Researcher: The site centres on a valine of the target, an ArsR family transcriptional regulator from Desulfovibrionales. Two helices of a 90-residue minibinder meet over it.

The target is: MKTKPLKTRIVEVFKNGELLNARAIHEIVMYDYPSENYCCIKTIEDHLKSLKAVGILNEEGSYIDDDGKLVSTYRISEYGLDKLHKAS

The starting binder is: SRGEELAEIARRILKKYAGQIWKALDAGGNTAPLYKVIDKMMNAFVAEATAKFPEVSKDEAITAFADLLLNKAVFASDPELAEIWKKLQQ

The predicted pose of the binder on its target:
């Protein structure tokens, strides 16, 4: 099968109910998306914010990393599980 | 392009539901009404996008709508949508 769009792959990673941040997502998918401009932590973080904004993901935690940056962690919501196909 | 056509579908749906969006935003700290309007718009977008572009799956349409909803350029050409955008950033 052809490589699906990054945004779709990100949603699939969350369907197991895992608590993940943008770095964790990047490490899971990076080998399938070799372009760093397309598959970078910044782009992934923007996708996570978009999914939170429509209620697909809940932000369930955050911490300040060693560089002083806020790192948000997310989990798929019950709405998100209901809205999305489970084993796509 | 498909991307431009998807943005136009989203813009049209946002215009259609603009009154309901404003009403939901007037609910103060209660986000349930806004969530309901977003779900209606998402359902409408998914239906139109997948009907127009059979290669687009439901999951792809959902994620495309989420991205378009946070895309300032989708809102910028219409003054009513631009005001909705500002309110949604709060």

Modeller: All structures and outcomes here are computed, not measured. Each variant is compared with the template, meaning the best binder so far.

Researcher: True or false: with L to D at position 69, the binder no longer binds as well as the template.

Modeller: True, it is predicted to bind far less well. The leucine, on binder helix 3, grazes target V54. With aspartate no reliable pose emerges, perhaps because a charge is costly beside that nonpolar side chain.

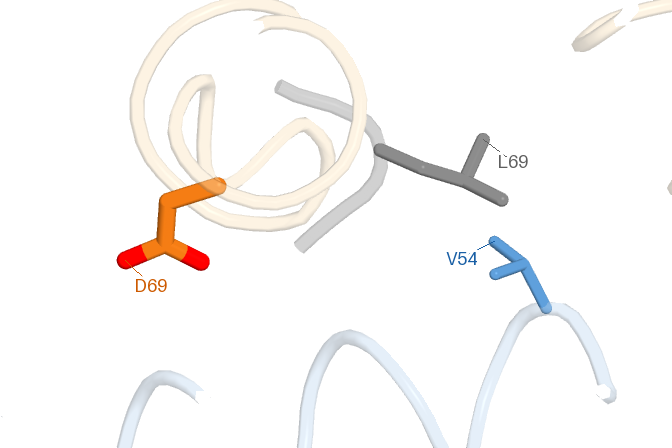
L to D at position 69 on the template's pose near target V54, with the old side chain gray, the new orange and the target blue. The close-ups each come from a single predicted structure, whose polar contacts are dashed; some don't hold up in repeat predictions, and the text doesn't count them.

Researcher: Does D to P at position 67 cost any binding?

Modeller: Yes, predicted binding falls. The aspartate forms a salt bridge with target K7 and a hydrogen bond with target S50. Proline offers neither and may distort helix 3, and the binder's placement becomes uncertain.

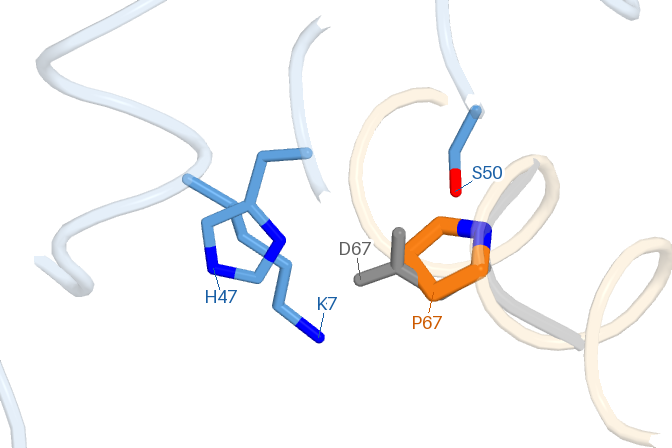
D to P at position 67 on the template's pose, with target K7, H47 and S50.

Researcher: With A to L at position 66, does the binder still hold on as well?

Modeller: No, its modelled hold is far weaker. The alanine nestles against target S50 and V54. Leucine gives no dependable pose, which suggests there is too little room.

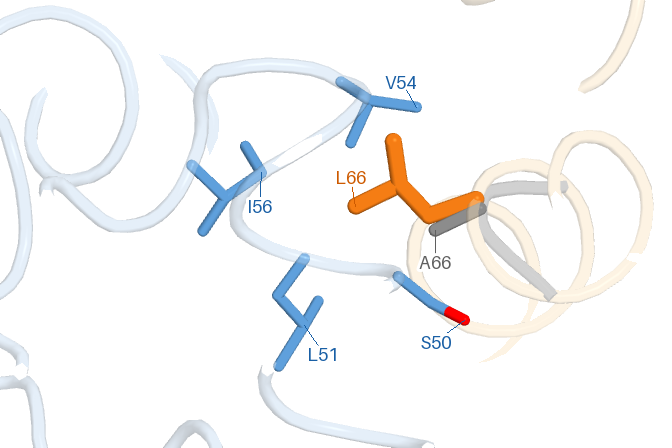
A to L at position 66 on the template's pose, with target S50 and V54.

Researcher: True or false: L to Y at position 69 weakens binding.

Modeller: False; it is predicted to bind better. Tyrosine rests against target V54, which leucine only brushes, and binder F65 now meets that valine too. The ring probably covers the patch more fully. This variant becomes the template.

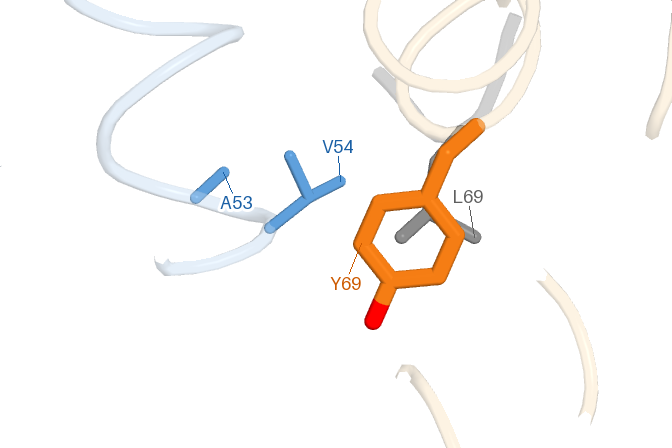
L to Y at position 69, with target A53 and V54.

Researcher: Does I to Y at position 62 cost us anything?

Modeller: Yes, much of the predicted binding is lost. The isoleucine fits among target I56, K83 and L84. Tyrosine's long, rigid ring may crowd them, and no convincing complex results.

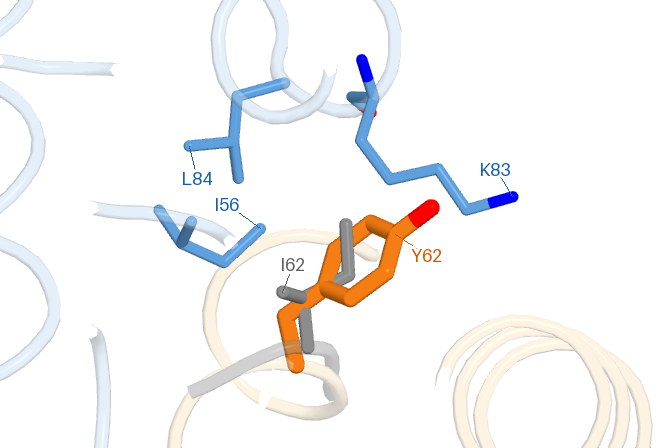
I to Y at position 62 on the template's pose, with target I56, K83 and L84.

Researcher: Does the variant with D to L at position 59 hold on as well as before?

Modeller: Yes, and even better in the prediction. Aspartate's salt bridge to target K15 and hydrogen bond to the target H85 backbone go, while leucine keeps target L84 and adds target T8 and E12. Binder K58 gains target A87, though binder I62 loses target I56 and L84. Nonpolar packing seems to outweigh the polar bonds here. The substitution is carried forward.

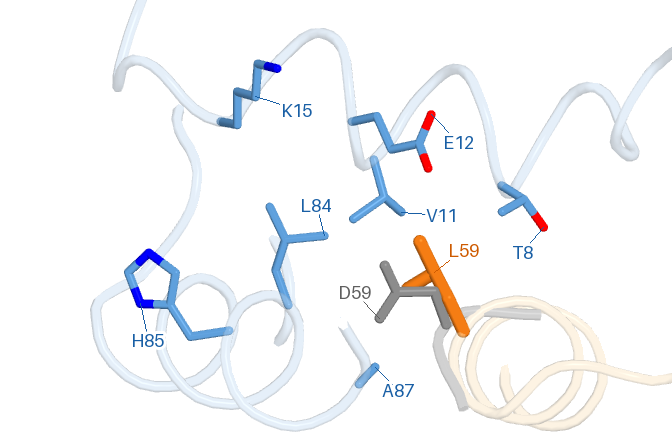
D to L at position 59, with target T8, E12, K15 and L84.

Researcher: True or false: with Y to I at position 69, binding falls below the template's.

Modeller: True, it is expected to bind less well. Isoleucine still touches target V54, but binder F65 no longer does, so the aromatic ring may help seat its neighbour.

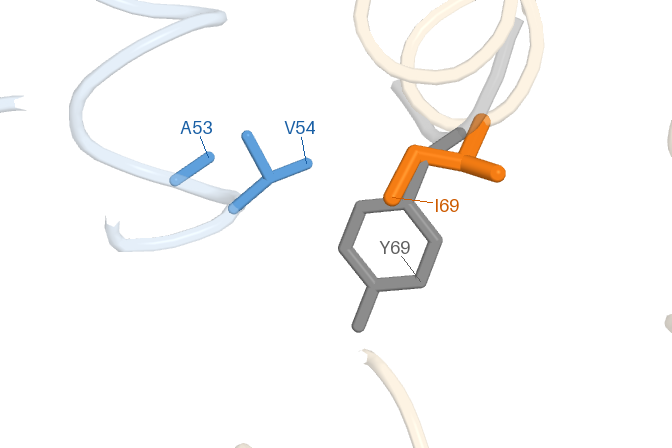
Y to I at position 69, with target A53 and V54.

Researcher: Is there a cost to K to E at position 58?

Modeller: Yes, a large loss of predicted binding. Both side chains lie against target A87, and binder I62 even regains target I56. The contacts don't explain the drop.

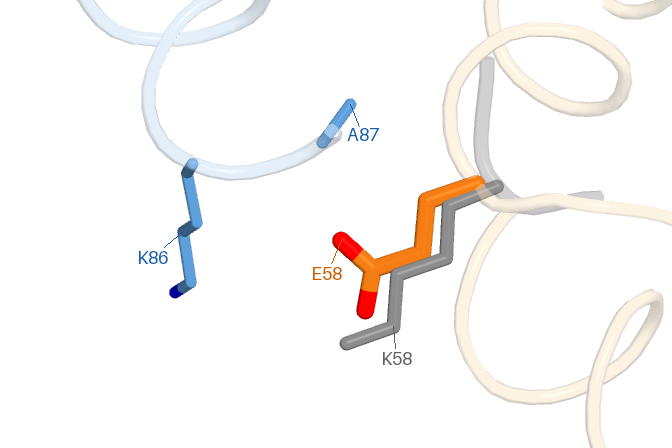
K to E at position 58, with target K86 and A87.

Researcher: With D to F at position 39, is the hold as good?

Modeller: No, it is computed to be far weaker. This aspartate, on binder helix 2, hydrogen-bonds to target Y79 and pairs with the charge of target K83. Phenylalanine leans on target G55 and Y79, and some packing appears elsewhere, but that apparently cannot replace the polar bonds.

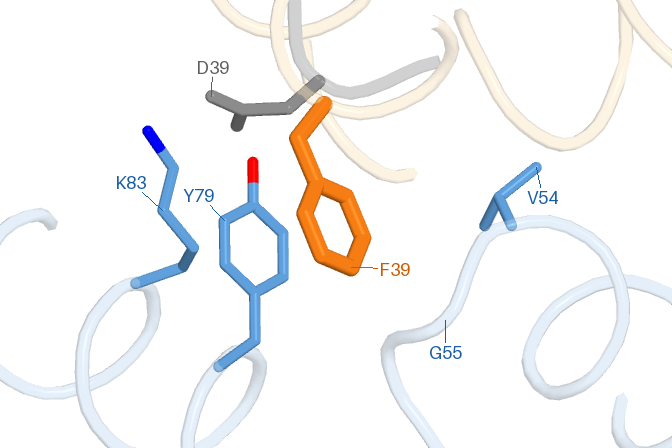
D to F at position 39, with target G55, Y79 and K83.

Researcher: True or false: Y to E at position 35 reduces binding.

Modeller: True, predicted binding declines. The tyrosine, on helix 2, covers target V54 and G55, whereas glutamate makes no lasting contact. A ring probably suits the surface beside a glycine better than a charge does.

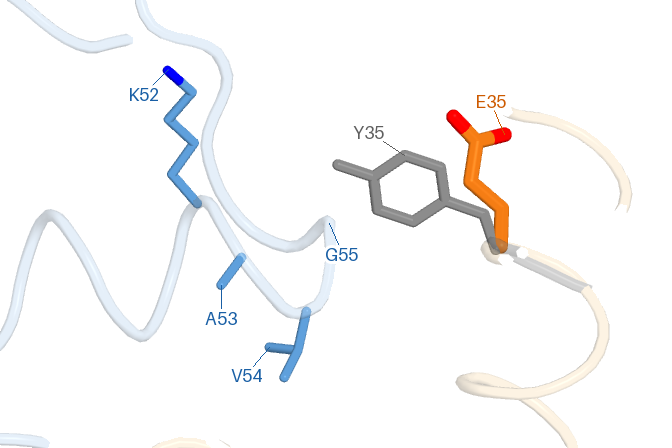
Y to E at position 35, with target V54 and G55.

Researcher: Does M to E at position 42 cost any binding?

Modeller: Yes, modelled binding drops. Methionine reaches from helix 2 to target V54 and K83. Glutamate gains a hydrogen bond to target Y79 and a salt bridge to K83, but both it and binder F65 lose the valine. Covering V54 appears to be worth more than those new bonds.

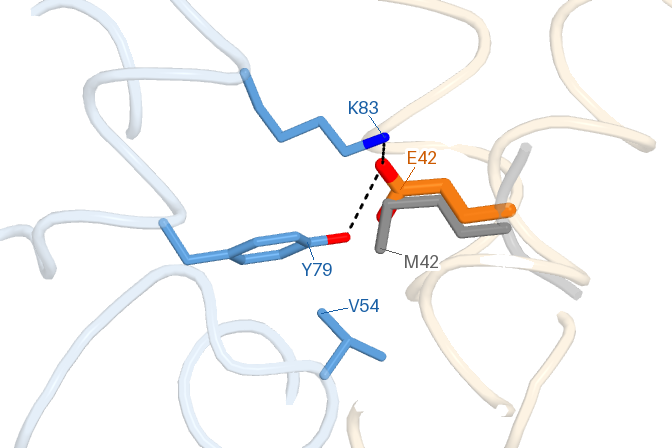
M to E at position 42, with target V54, Y79 and K83.

Researcher: With D to L at position 39, does the binder hold on as well?

Modeller: No, its predicted hold is far poorer, with no trustworthy pose. Leucine resembles aspartate in shape but cannot bond to target Y79 or K83. Alongside the phenylalanine result, that points to the carboxylate as what matters.

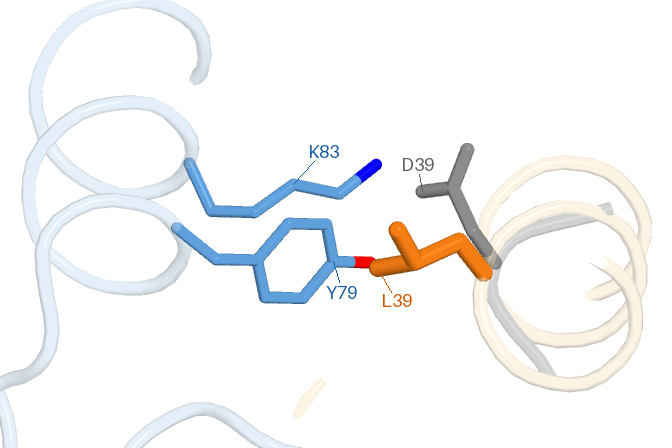
D to L at position 39 on the template's pose, with target Y79 and K83.

Researcher: True or false: with L to T at position 70, the binder no longer binds as well.

Modeller: False; predicted binding improves. Leucine lies over target S50 and A53. Threonine gives up the alanine but hydrogen-bonds to the serine, and binder A66 settles against that serine too, although binder E60 and T63 lose contacts with target T8. A small hydroxyl side chain is plausibly a better partner for S50. This is the new template.

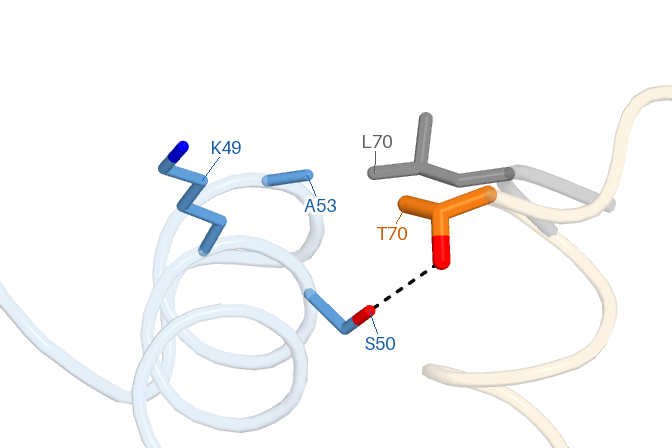
L to T at position 70, with target S50 and A53.

Researcher: Does G to E at position 3 cost us anything?

Modeller: No cost; predicted binding stays about level. The position is on binder helix 1, where neither residue steadily touches the target. The template keeps its glycine.

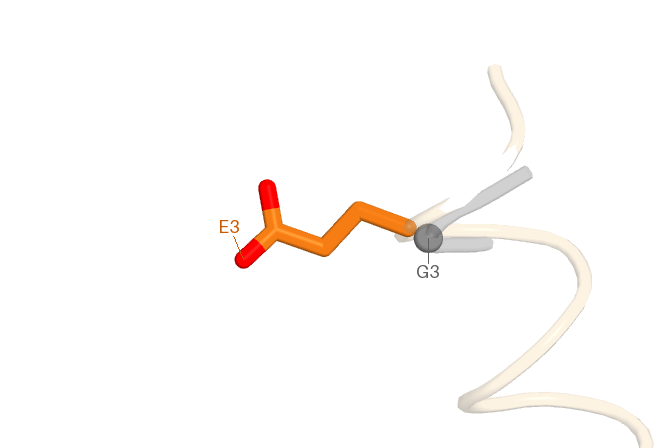
G to E at position 3, with no target residue close enough to draw.

Researcher: Does the variant with T to F at position 70 still hold on as well?

Modeller: No, it is predicted to hold on less well. Phenylalanine touches target S50 and A53, and binder T63 recovers target T8, but S50 loses both the threonine's hydrogen bond and its contact with binder A66. Like leucine, it may be too bulky and nonpolar here.

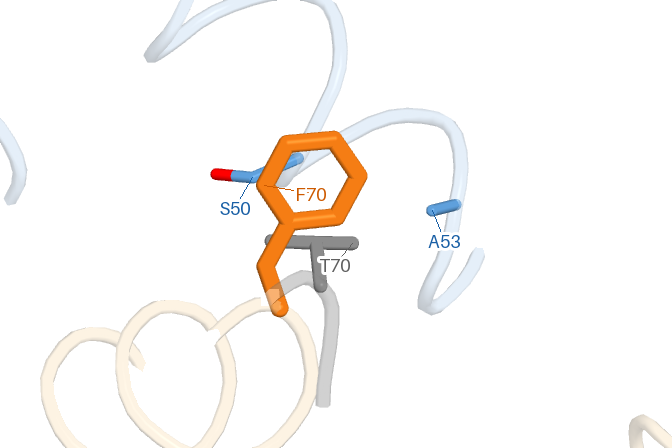
T to F at position 70, with target S50 and A53.

Researcher: True or false: K to T at position 58 weakens binding.

Modeller: False; it is expected to bind about as well. Threonine keeps the contact with target A87, though binder D67 packs less against target K7. A positive charge at 58 therefore seems unnecessary, and glutamate's trouble may be its negative one. The template is unchanged.

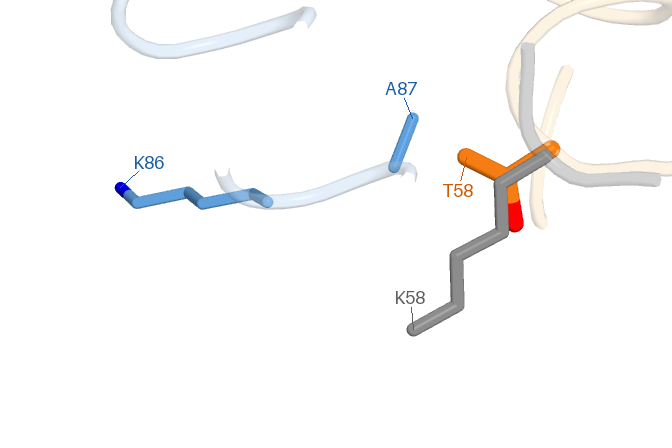
K to T at position 58, with target K86 and A87.

Researcher: Does Y to L at position 69, restoring the starting residue, cost anything?

Modeller: Yes, computed binding falls. Leucine touches target V54, but binder F65 slips off it and binder D67 loses packing against target K7. As with isoleucine, being hydrophobic seems insufficient to match the ring.

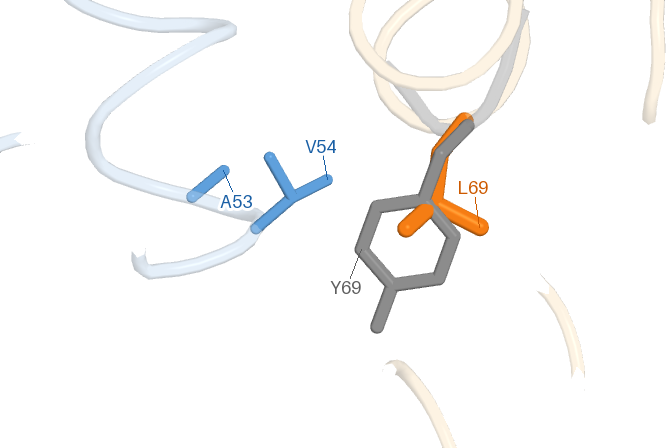
Y to L at position 69, with target A53 and V54.

Researcher: With L to Y at position 59, is the hold as good as before?

Modeller: No, the modelled hold is weaker. Tyrosine keeps leucine's contacts with target T8, V11, E12 and L84 and adds target K15, while binder D67 loses packing against target K7. The extra bulk may shift helix 3.

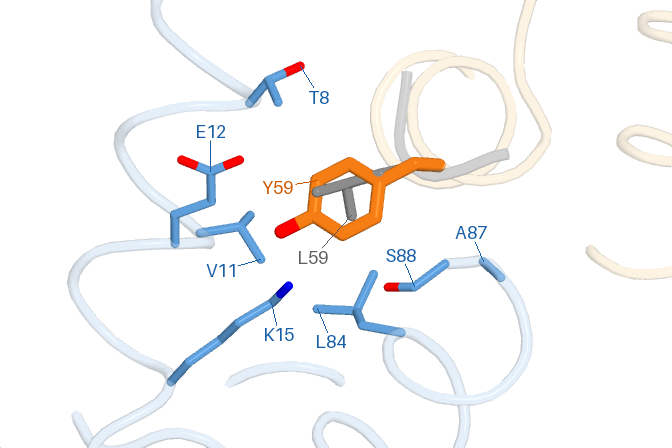
L to Y at position 59, with target T8, V11, E12, K15 and L84.

Researcher: True or false: A to Q at position 66 lowers binding.

Modeller: True, it is predicted to bind far less well. Alanine's close fit against target S50 and V54 gives way to an uncertain pose. Polar glutamine and nonpolar leucine both fare badly, so size is the likely cause.

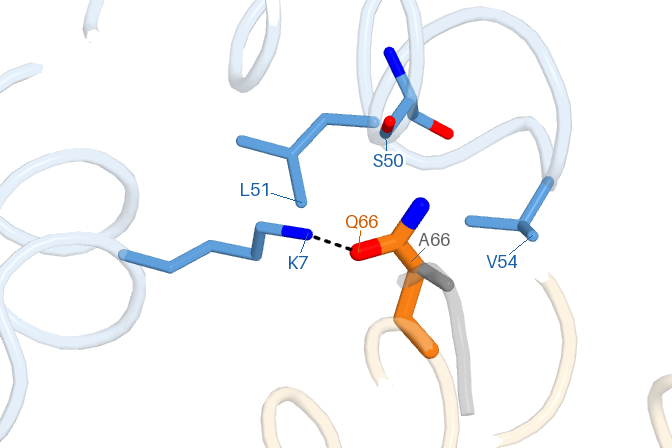
A to Q at position 66 on the template's pose, with target S50 and V54.

Researcher: Which design ranks highest overall?

Modeller: The one combining L to Y at position 69, D to L at position 59 and L to T at position 70. Its interface is confidently modelled, and it is predicted to bind far better than the start.

Its sequence is: SRGEELAEIARRILKKYAGQIWKALDAGGNTAPLYKVIDKMMNAFVAEATAKFPEVSKLEAITAFADLYTNKAVFASDPELAEIWKKLQQ

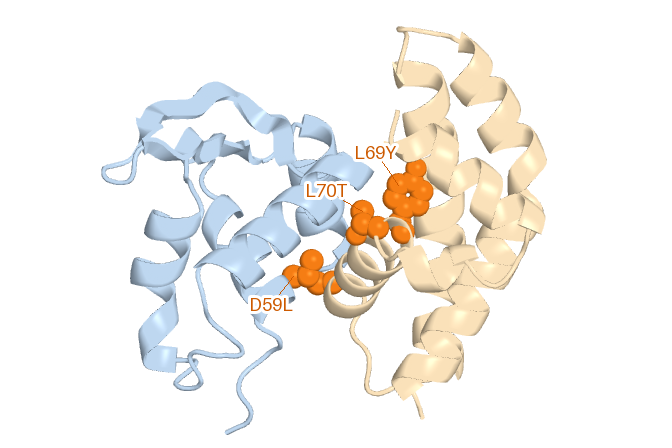
The final complex, with the target pale blue, the binder pale orange and side chains that differ from the start as orange spheres.

Researcher: What does this target want from a binder?

Modeller: The predictions favor nonpolar cover for target V54, with binder Y35 and Y69 supplying rings and M42 a flexible chain, joined by binder I38 and F65. They favor medium aliphatic side chains at binder positions 59 and 62, and tiny alanine at 66. Polar groups belong at particular partners: binder D39 with target Y79 and K83, binder D67 with target K7, and binder T70 with target S50.

On the binder, they disfavor acidic residues at 35, 42, 58 and 69, hydrophobic ones at 39, bulky rings at 59, 62 and 70, proline at 67, and larger side chains at 66.